# Side-chain replacements in a nanobody designed against YigI

The starting design was a nanobody (VHH) directed at the medium/long-chain acyl-CoA thioesterase YigI. All structures and binding effects described here were computed, not measured. Residues are numbered sequentially along each chain, without an antibody numbering scheme.

Target sequence: MDMTELGRQVLASQPFSVKLGAELLRLEDGEAELKLPLTRDLLQQHGYAHGGVVSYLADNALTFAGGSALGPDVLTAEFKINYMKGARGEALLARAHTLNSGRRMAVVQCTVYAIQNSGEEVPCAVAQGTIVTRT

Starting nanobody: QVQLVESGGGLVQAGGSLRLSCAASGFTFGNPVDHWYRQAPGKEREWVAAIGYAGSYIHYADSVKGRFTISRDNAKNTVYLQMNSLKPEDTAVYYCNVLIFIGLFNYYEYWGQGTQVTVSS

Computed backbone of the complex, before any changes:
């Protein structure tokens, strides 16, 4: 079973991710790509994706990316997100890349895009965080 | 302790149908991902289908798509494999497999004892 397929099963085992409808598109050594279709339940009152949904996707993408670099038992220690634009589109796409990894920690960066009807990807948030192994 | 018991195997003519069950006993934690595997005599065990606990993650091997349907009844802690349009090449021992994730990419794995399916031409 390859890394992406294992990651899809991990995602399927996460109740919150299943509830939101997150999909793992790619998981390779230190990199992750997650997609989240924007259903009505994920929107705030003005029709943009709720900021909590944007931050959820960034957080999960950072953790998947960092975990693929560090090993099987990791969690997010912290992250910061900057909401650059209101996220409106058919779906959110989070692309995460490990910037540096050691034995117990990885520094990971993520950009969240809003995918338009045309297929265009519009950056809407950027995040960086620390992923750590459990002791 | 988790135990998996498969049932529903047997002898069936080509074109026929069978429904396999995998009943879990013992307490499980987390939201398992269930699989069916099969092994024909003299061949390697091959993956057949997968289902997540909530039922939204469902996948099939190409060789069975459109003929087999995986489902689950969480109240009975049971996973099913409905096998239609059976072919002689579906003859195998069918195994239930469960992954219970306890961290990112860290999991317990459980296997059943298997149930024989024989499809005669």
């Amino acid at each position: 079973m390859d890394m992406t397929e294992l990651g899809r099963q991990v995602l399927a085992s996460q109740p919150f991710s299943v509830k939101l409808g997150a999909e793992l598109l790619r998981l390779e050594d230190g990199e992750a790509e997650l997609k989240l279709p924007l259903t009505r339940d994920l929107l705030q009152q003005h029709g943009y994706a709720h900021g909590g949904v944007v931050s959820y996707l960034a957080d999960n993408a950072l953790t998947f990316a960092g975990g693929s670099a560090l090993g099987p038992d990791v969690l997010t220690a912290e992250f910061k997100i900057n909401y650059m634009k209101g996220a409106r589109g058919e779906a959110l796409l989070a692309r995460a890349h490990t910037l540096n990894s050691g034995r117990r920690m990885a520094v990971v960066q993520c950009t969240v895009y809003a995918i338009q009807n045309s297929g265009e990807e519009v950056p809407c948030a950027v995040a960086q965080g620390t992923i750590v192994t459990r002791t | 302790q988790v135990q998996l018991v498969e049932s529903g195997g047997g002898l069936v003519q080509a074109g026929g149908s069978l429904r396999l069950s995998c009943a879990a006993s013992g307490f499980t934690f987390g939201n398992p991902v269930d699989h069916w595997y099969r092994q024909a005599p003299g061949k390697e065990r091959e993956w057949v289908a997968a289902i997540g606990y909530a039922g939204s993650y469902i996948h099939y091997a190409d060789s069975v798509k459109g003929r087999f349907t995986i489902s689950r009844d969480n109240a009975k802690n049971t996973v099913y494999l409905q096998m239609n349009s059976l072919k002689p090449e579906d003859t195998a021992v069918y195994y239930c497999n469960v992954l219970i994730f306890i961290g990112l990419f860290n999991y317990y794995e459980y296997w059943g004892q298997g149930t024989q399916v024989t499809v005669s031409s």

The nanobody sat against the target's N-terminal helix. In CDR1, N31 lay on target S13, while V33 packed against target Q9 and H35 hydrogen-bonded to it. Y57 of CDR2 hydrogen-bonded to target E5 and covered R8, Q9 and A12. CDR3 placed F101 on the same helix and extended L104, F105 and N106 toward a largely hydrophobic patch around target F64 and the P72 loop. Each mutant was made from, and compared with, the current lead, initially this design.

## 1. F101→L

Binder F101 rested on L6, Q9, V10 and S13 of the target helix. With leucine there, predicted binding was much weaker, and no reliable pose emerged. Leucine is hydrophobic but probably could not reproduce the ring's broad, flat coverage.

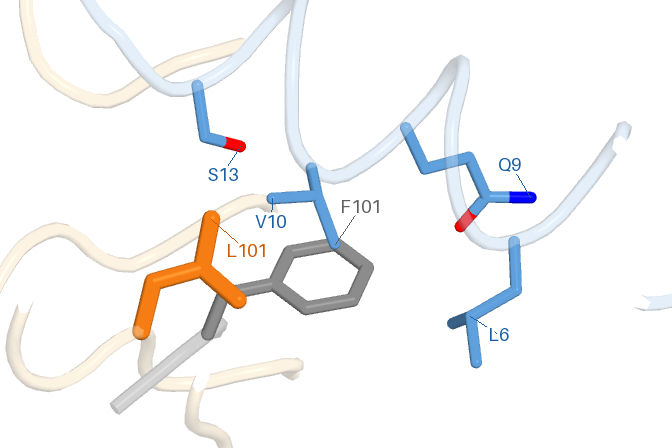
F101→L beside target L6, Q9, V10 and S13, with the old side chain gray, the new one orange and target residues blue. Here and below, any dashes link polar atoms that lie close in one sampled model; the text goes by what most predictions agree on, which may be fewer bonds.

## 2. F101→Y

This replacement added a hydroxyl to the ring lying on target L6, Q9, V10 and S13. It was expected to reduce affinity greatly. The complex could not be placed confidently; the hydroxyl may have lacked room or a polar partner.

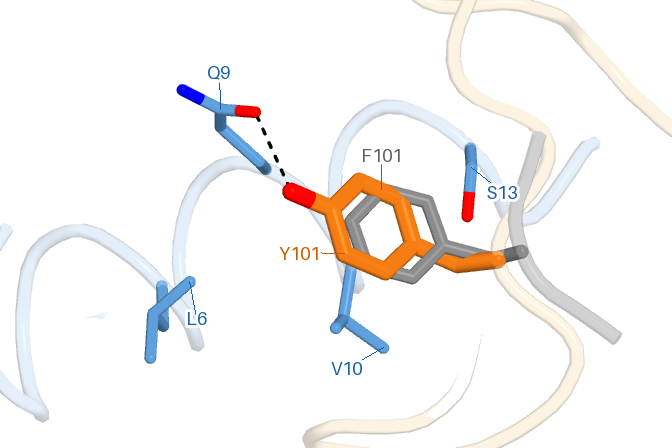
F101→Y with target L6, Q9, V10 and S13.

## 3. N106→F

In CDR3, binder N106 touched target P72. By the model, the phenylalanine mutant was less likely to bind. Its pose was uncertain, so a poor fit of the rigid ring against the loop is only a possibility.

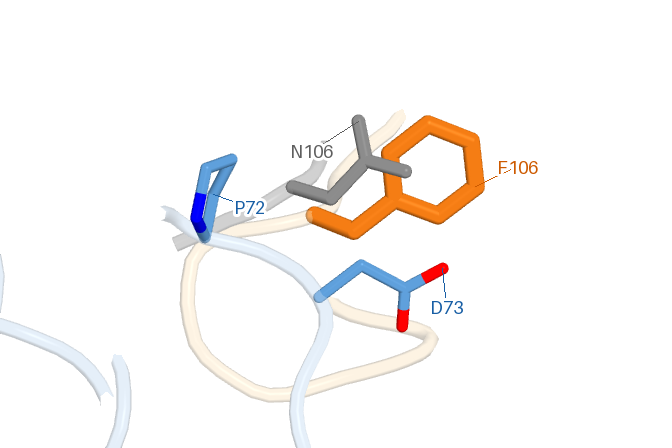
N106→F near target P72 and D73.

## 4. L99→Y + Y107→F

Both CDR3 residues were peripheral, L99 grazing target Q9 and Y107 grazing L6. Predicted binding was weaker. No dependable pose was found, and the effect of enlarging position 99 could not be separated from that of removing the hydroxyl at 107.

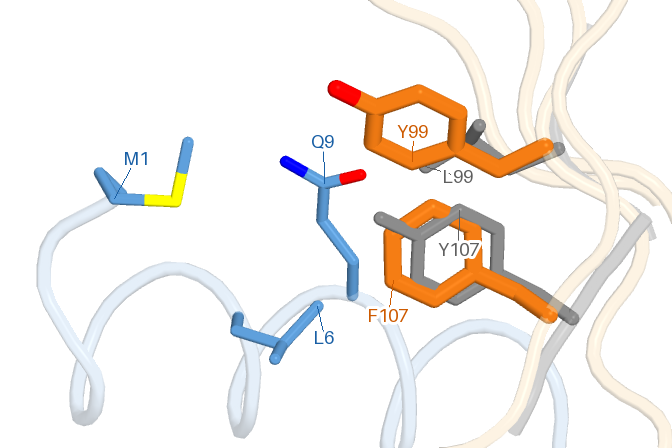
L99→Y + Y107→F with target M1, L6 and Q9.

## 5. Y107→I

A branched aliphatic side chain replaced binder Y107, which only brushed target L6. The mutant was far less likely to bind in the model and had no settled pose. So slight a contact does not explain the loss; tyrosine may have supported the shape of CDR3.

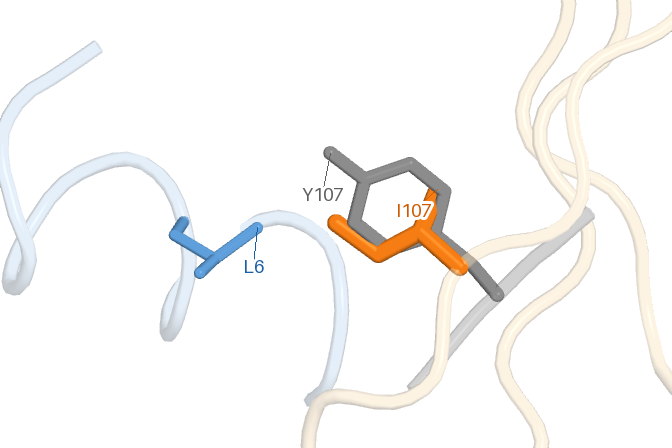
Y107→I beside target L6.

## 6. Y107→E

The same tyrosine at the edge of target L6 became glutamate. A large reduction in affinity was expected, and the placement was again unreliable. Charge suits a leucine neighbor poorly, but since isoleucine fared similarly, losing the tyrosine was the likelier common cause.

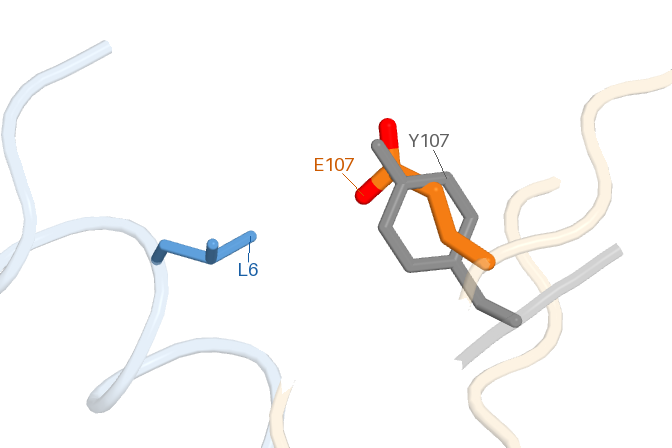
Y107→E beside target L6.

## 7. F105→W

Binder F105 nestled among target L6, V10, L27, F64, G67 and P72. Tryptophan gave weaker predicted binding. No trustworthy pose resulted, possibly because the larger indole did not fit this hydrophobic pocket.

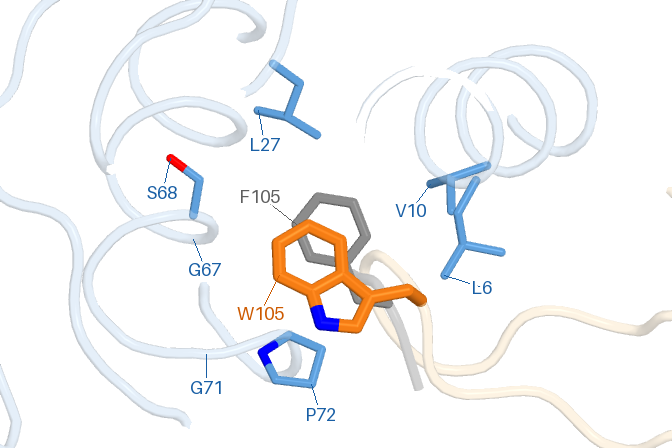
F105→W amid target L6, V10, L27, G67, S68, G71 and P72.

## 8. F101→N + L104→P

Binder F101 covered the target helix, while L104 packed against target T63, F64 and V74 and made backbone hydrogen bonds with P72 and D73. The pair was expected to reduce affinity sharply, and the pose was unresolved. Asparagine gives up hydrophobic surface and proline lacks a backbone NH, so either could have been responsible.

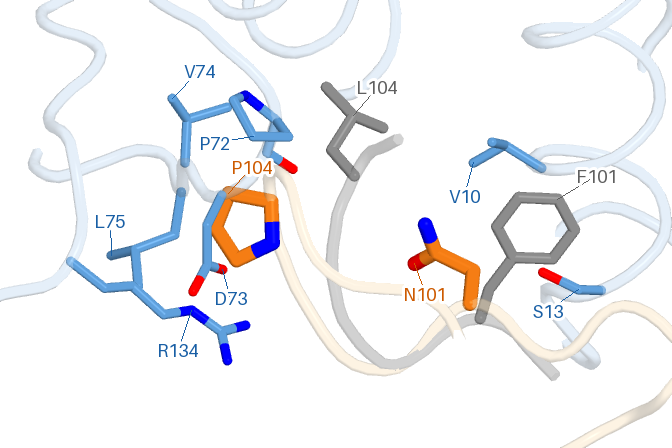
F101→N + L104→P, overlaid on the lead's pose, with target V10, S13, P72, D73, V74, L75 and R134.

## 9. N106→L

Binder N106, in contact with target P72, was changed to leucine. Predicted binding was stronger, and this mutant became the current lead. L106 packed against both P72 and D73 and formed a backbone hydrogen bond with P72. Elsewhere, binder L99 closed onto target Q9, and F105 reached M3. Leucine probably offered the proline a nonpolar surface while adapting to the loop better than phenylalanine had.

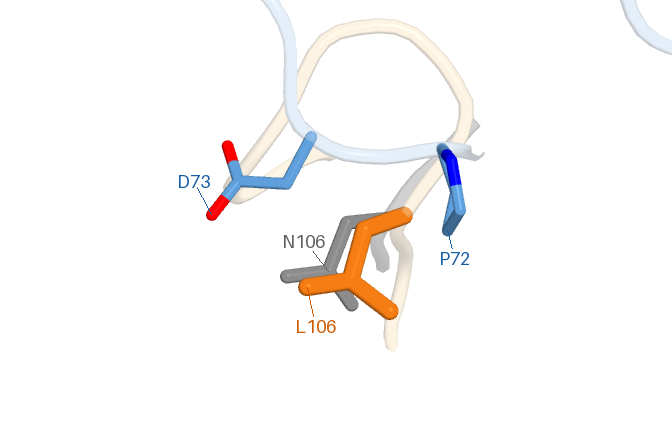
N106→L near target P72 and D73.

## 10. L104→V

In the current lead, L104 touched target T63, F64 and V74, and its backbone bonded to P72. The valine mutant was less likely to bind, by the model. It kept the hydrogen bond and V74 but lost T63 and F64, and the newly gained L99 and F105 contacts also disappeared. Valine was apparently too short to fill the site.

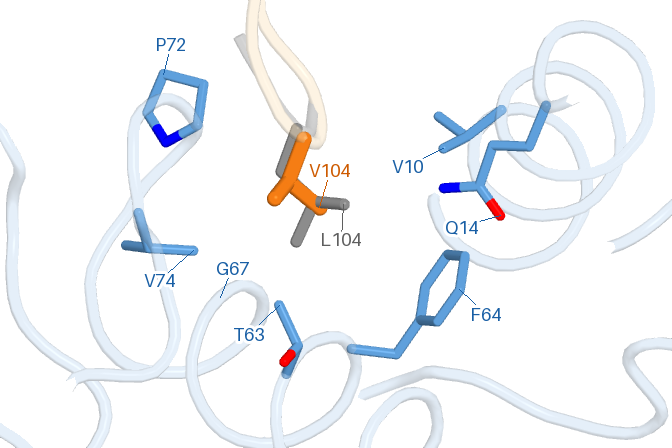
L104→V with target V10, Q14, T63, F64, G67, P72 and V74.

## 11. L99→K + F101→Y

Binder L99 now lay against target Q9, and F101 against L6, Q9, V10 and S13. Predicted binding became far weaker, with no credible pose. F101→Y had caused a large loss alone, so little could be learned about lysine.

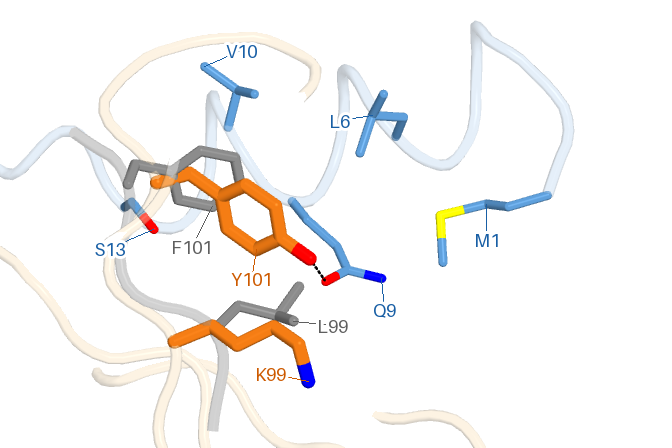
L99→K + F101→Y with target M1, L6, Q9, V10 and S13.

## 12. L99→V

This replacement shortened the binder leucine resting on target Q9. Expected affinity was essentially unchanged, and the current lead was retained. Valine hardly reached Q9, suggesting that this contact contributed little.

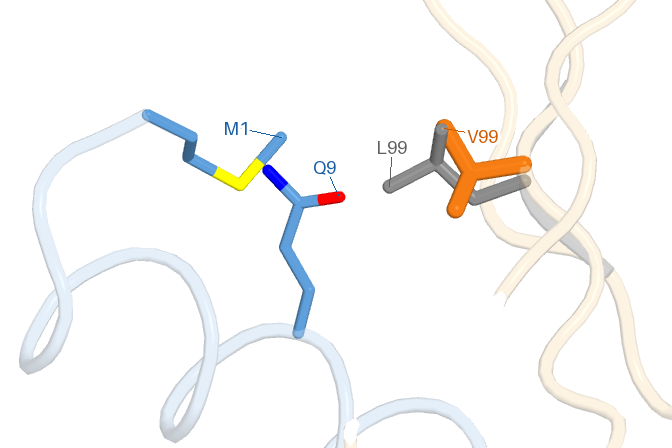
L99→V near target M1 and Q9.

## 13. F101→Y + Y107→W

Two binder rings were enlarged: F101 on the target helix and Y107, which by now packed against target L6. The model made this mutant much less likely to bind and could not position it reliably. Tyrosine at 101 could again account for the loss, leaving tryptophan's effect unknown.

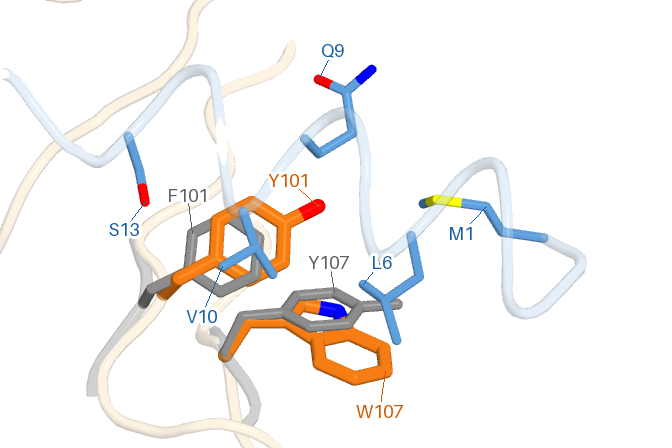
F101→Y + Y107→W, overlaid on the lead's pose, with target M1, L6, Q9, V10 and S13.

## 14. Y108→E

Binder Y108, in CDR3, had no persistent contact with the target. Glutamate was expected to enhance affinity and was carried forward with L106. It made no stable contact either, although binder A54 gained packing against target V18 and L99 loosened from Q9. The contacts do not explain the gain, which may have been indirect.

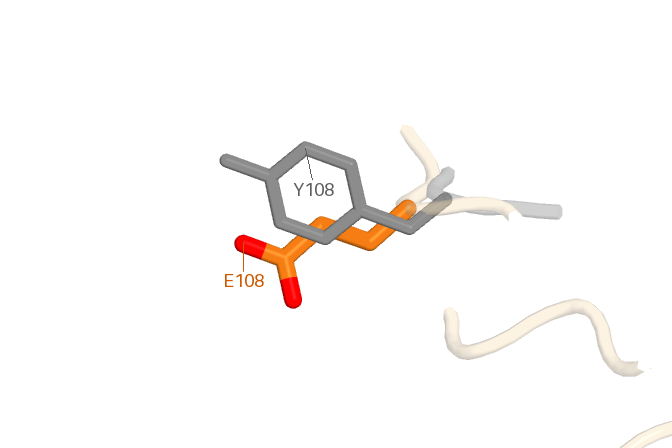
Y108→E, with no target residue close enough to be drawn.

## 15. V33→I + S56→T

In the current lead, V33 of CDR1 lay on target Q9, A12 and S13, while S56 of CDR2 skimmed V18. Predicted binding was stronger, and both replacements were kept. Each new residue had the same partners as before, and binder A54 lost its V18 contact. Isoleucine may have filled the space against the helix more fully, but neither replacement was tested alone.

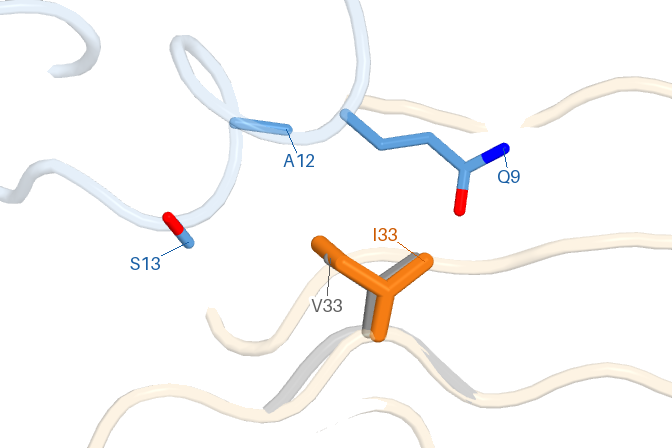
V33→I against target Q9, A12 and S13.

## 16. I33→E

Binder I33, packed against target Q9, A12 and S13, was replaced by an acidic residue. The expected reduction in affinity was large, and no convincing pose remained. A carboxylate was probably costly to bury against these uncharged residues.

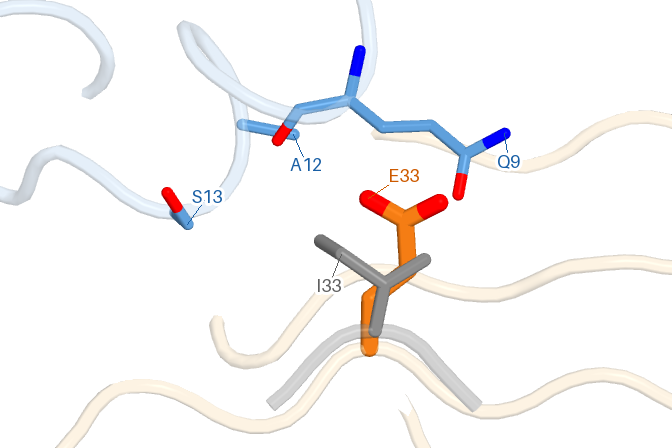
I33→E, overlaid on the lead's pose, with target Q9, A12 and S13.

## 17. I33→S

The isoleucine covering target Q9, A12 and S13 was next exchanged for a small polar residue. By the model, binding was less likely. S33 hydrogen-bonded to Q9, and binder N31 to the backbone of S13, but the packing at position 33 vanished and F105 lost target L6. The new hydrogen bonds apparently did not compensate for the missing nonpolar bulk.

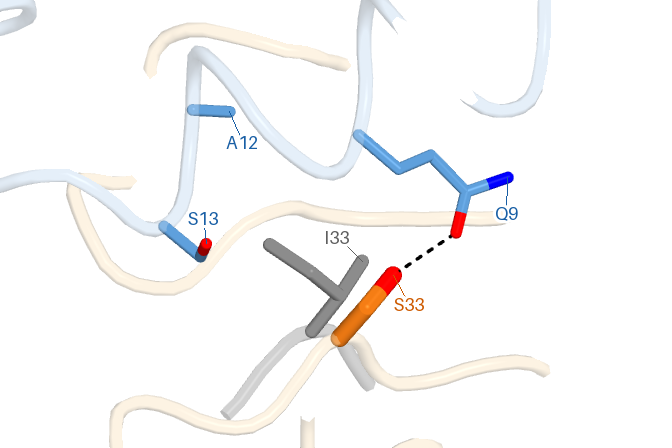
I33→S with target Q9, A12 and S13.

## 18. L99→D + L106→W

Binder L99 lightly touched target M1 and Q9, while L106 lay on P72 and D73 and bonded to the P72 backbone. Predicted binding was much weaker, and the pose was indeterminate. Either the new charge or the bulky ring could have been at fault; the latter would agree with the result for N106→F.

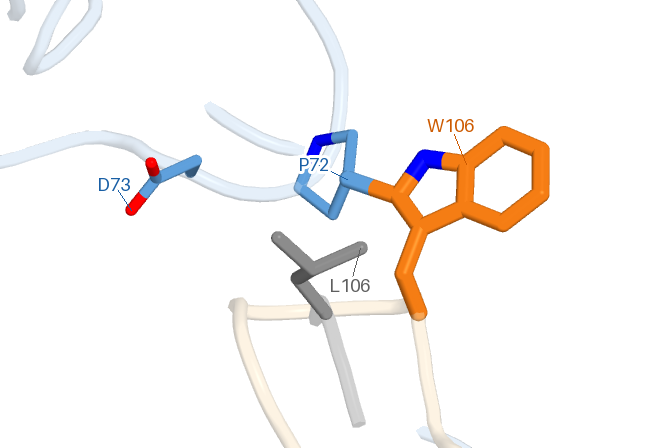
L106→W near target P72 and D73.

## The resulting design

The best design was mutant 15, carrying V33→I + S56→T + N106→L + Y108→E. Its predicted binding was much stronger than that of the starting nanobody, and its interface was modelled with confidence. That interface also included backbone hydrogen bonds from binder I102 to target R134 and from F105 to P72.

Final nanobody: QVQLVESGGGLVQAGGSLRLSCAASGFTFGNPIDHWYRQAPGKEREWVAAIGYAGTYIHYADSVKGRFTISRDNAKNTVYLQMNSLKPEDTAVYYCNVLIFIGLFLYEEYWGQGTQVTVSS

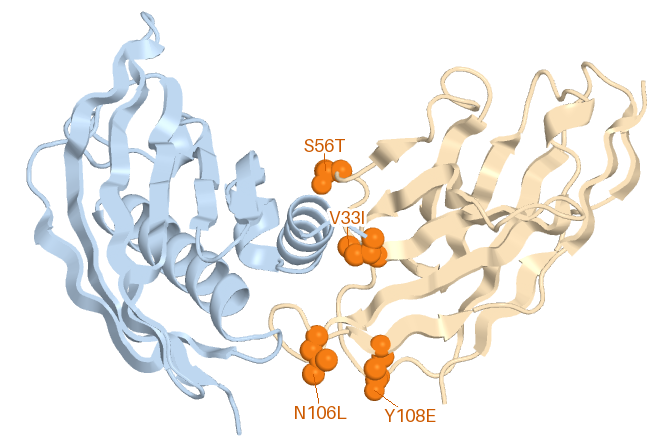
The final complex, with the target pale blue, the binder pale orange and side chains differing from the start as orange spheres.

## What the predictions favor against YigI

The predictions favored closely fitted hydrophobic side chains on the target's N-terminal helix and the adjoining pocket. The binder was best served by phenylalanine at 101 along the helix, phenylalanine at 105 in the pocket, and leucine at 104, long enough to reach target T63 and F64. Leucine at 106 suited the P72 loop, where CDR3 also made backbone hydrogen bonds. Position 33 favored a branched aliphatic residue, and tyrosine was worth keeping at 107 despite its modest contact. The hydrogen bonds from binder H35 and Y57 to target Q9 and E5 persisted, but their importance was not tested.

The models argued against leucine or tyrosine at 101, tryptophan at 105, valine at 104, aromatic bulk at 106, isoleucine or glutamate at 107, and polar or charged residues at 33. Position 99 tolerated valine, and the one added charge that improved predicted binding was at 108, away from direct contact with the target.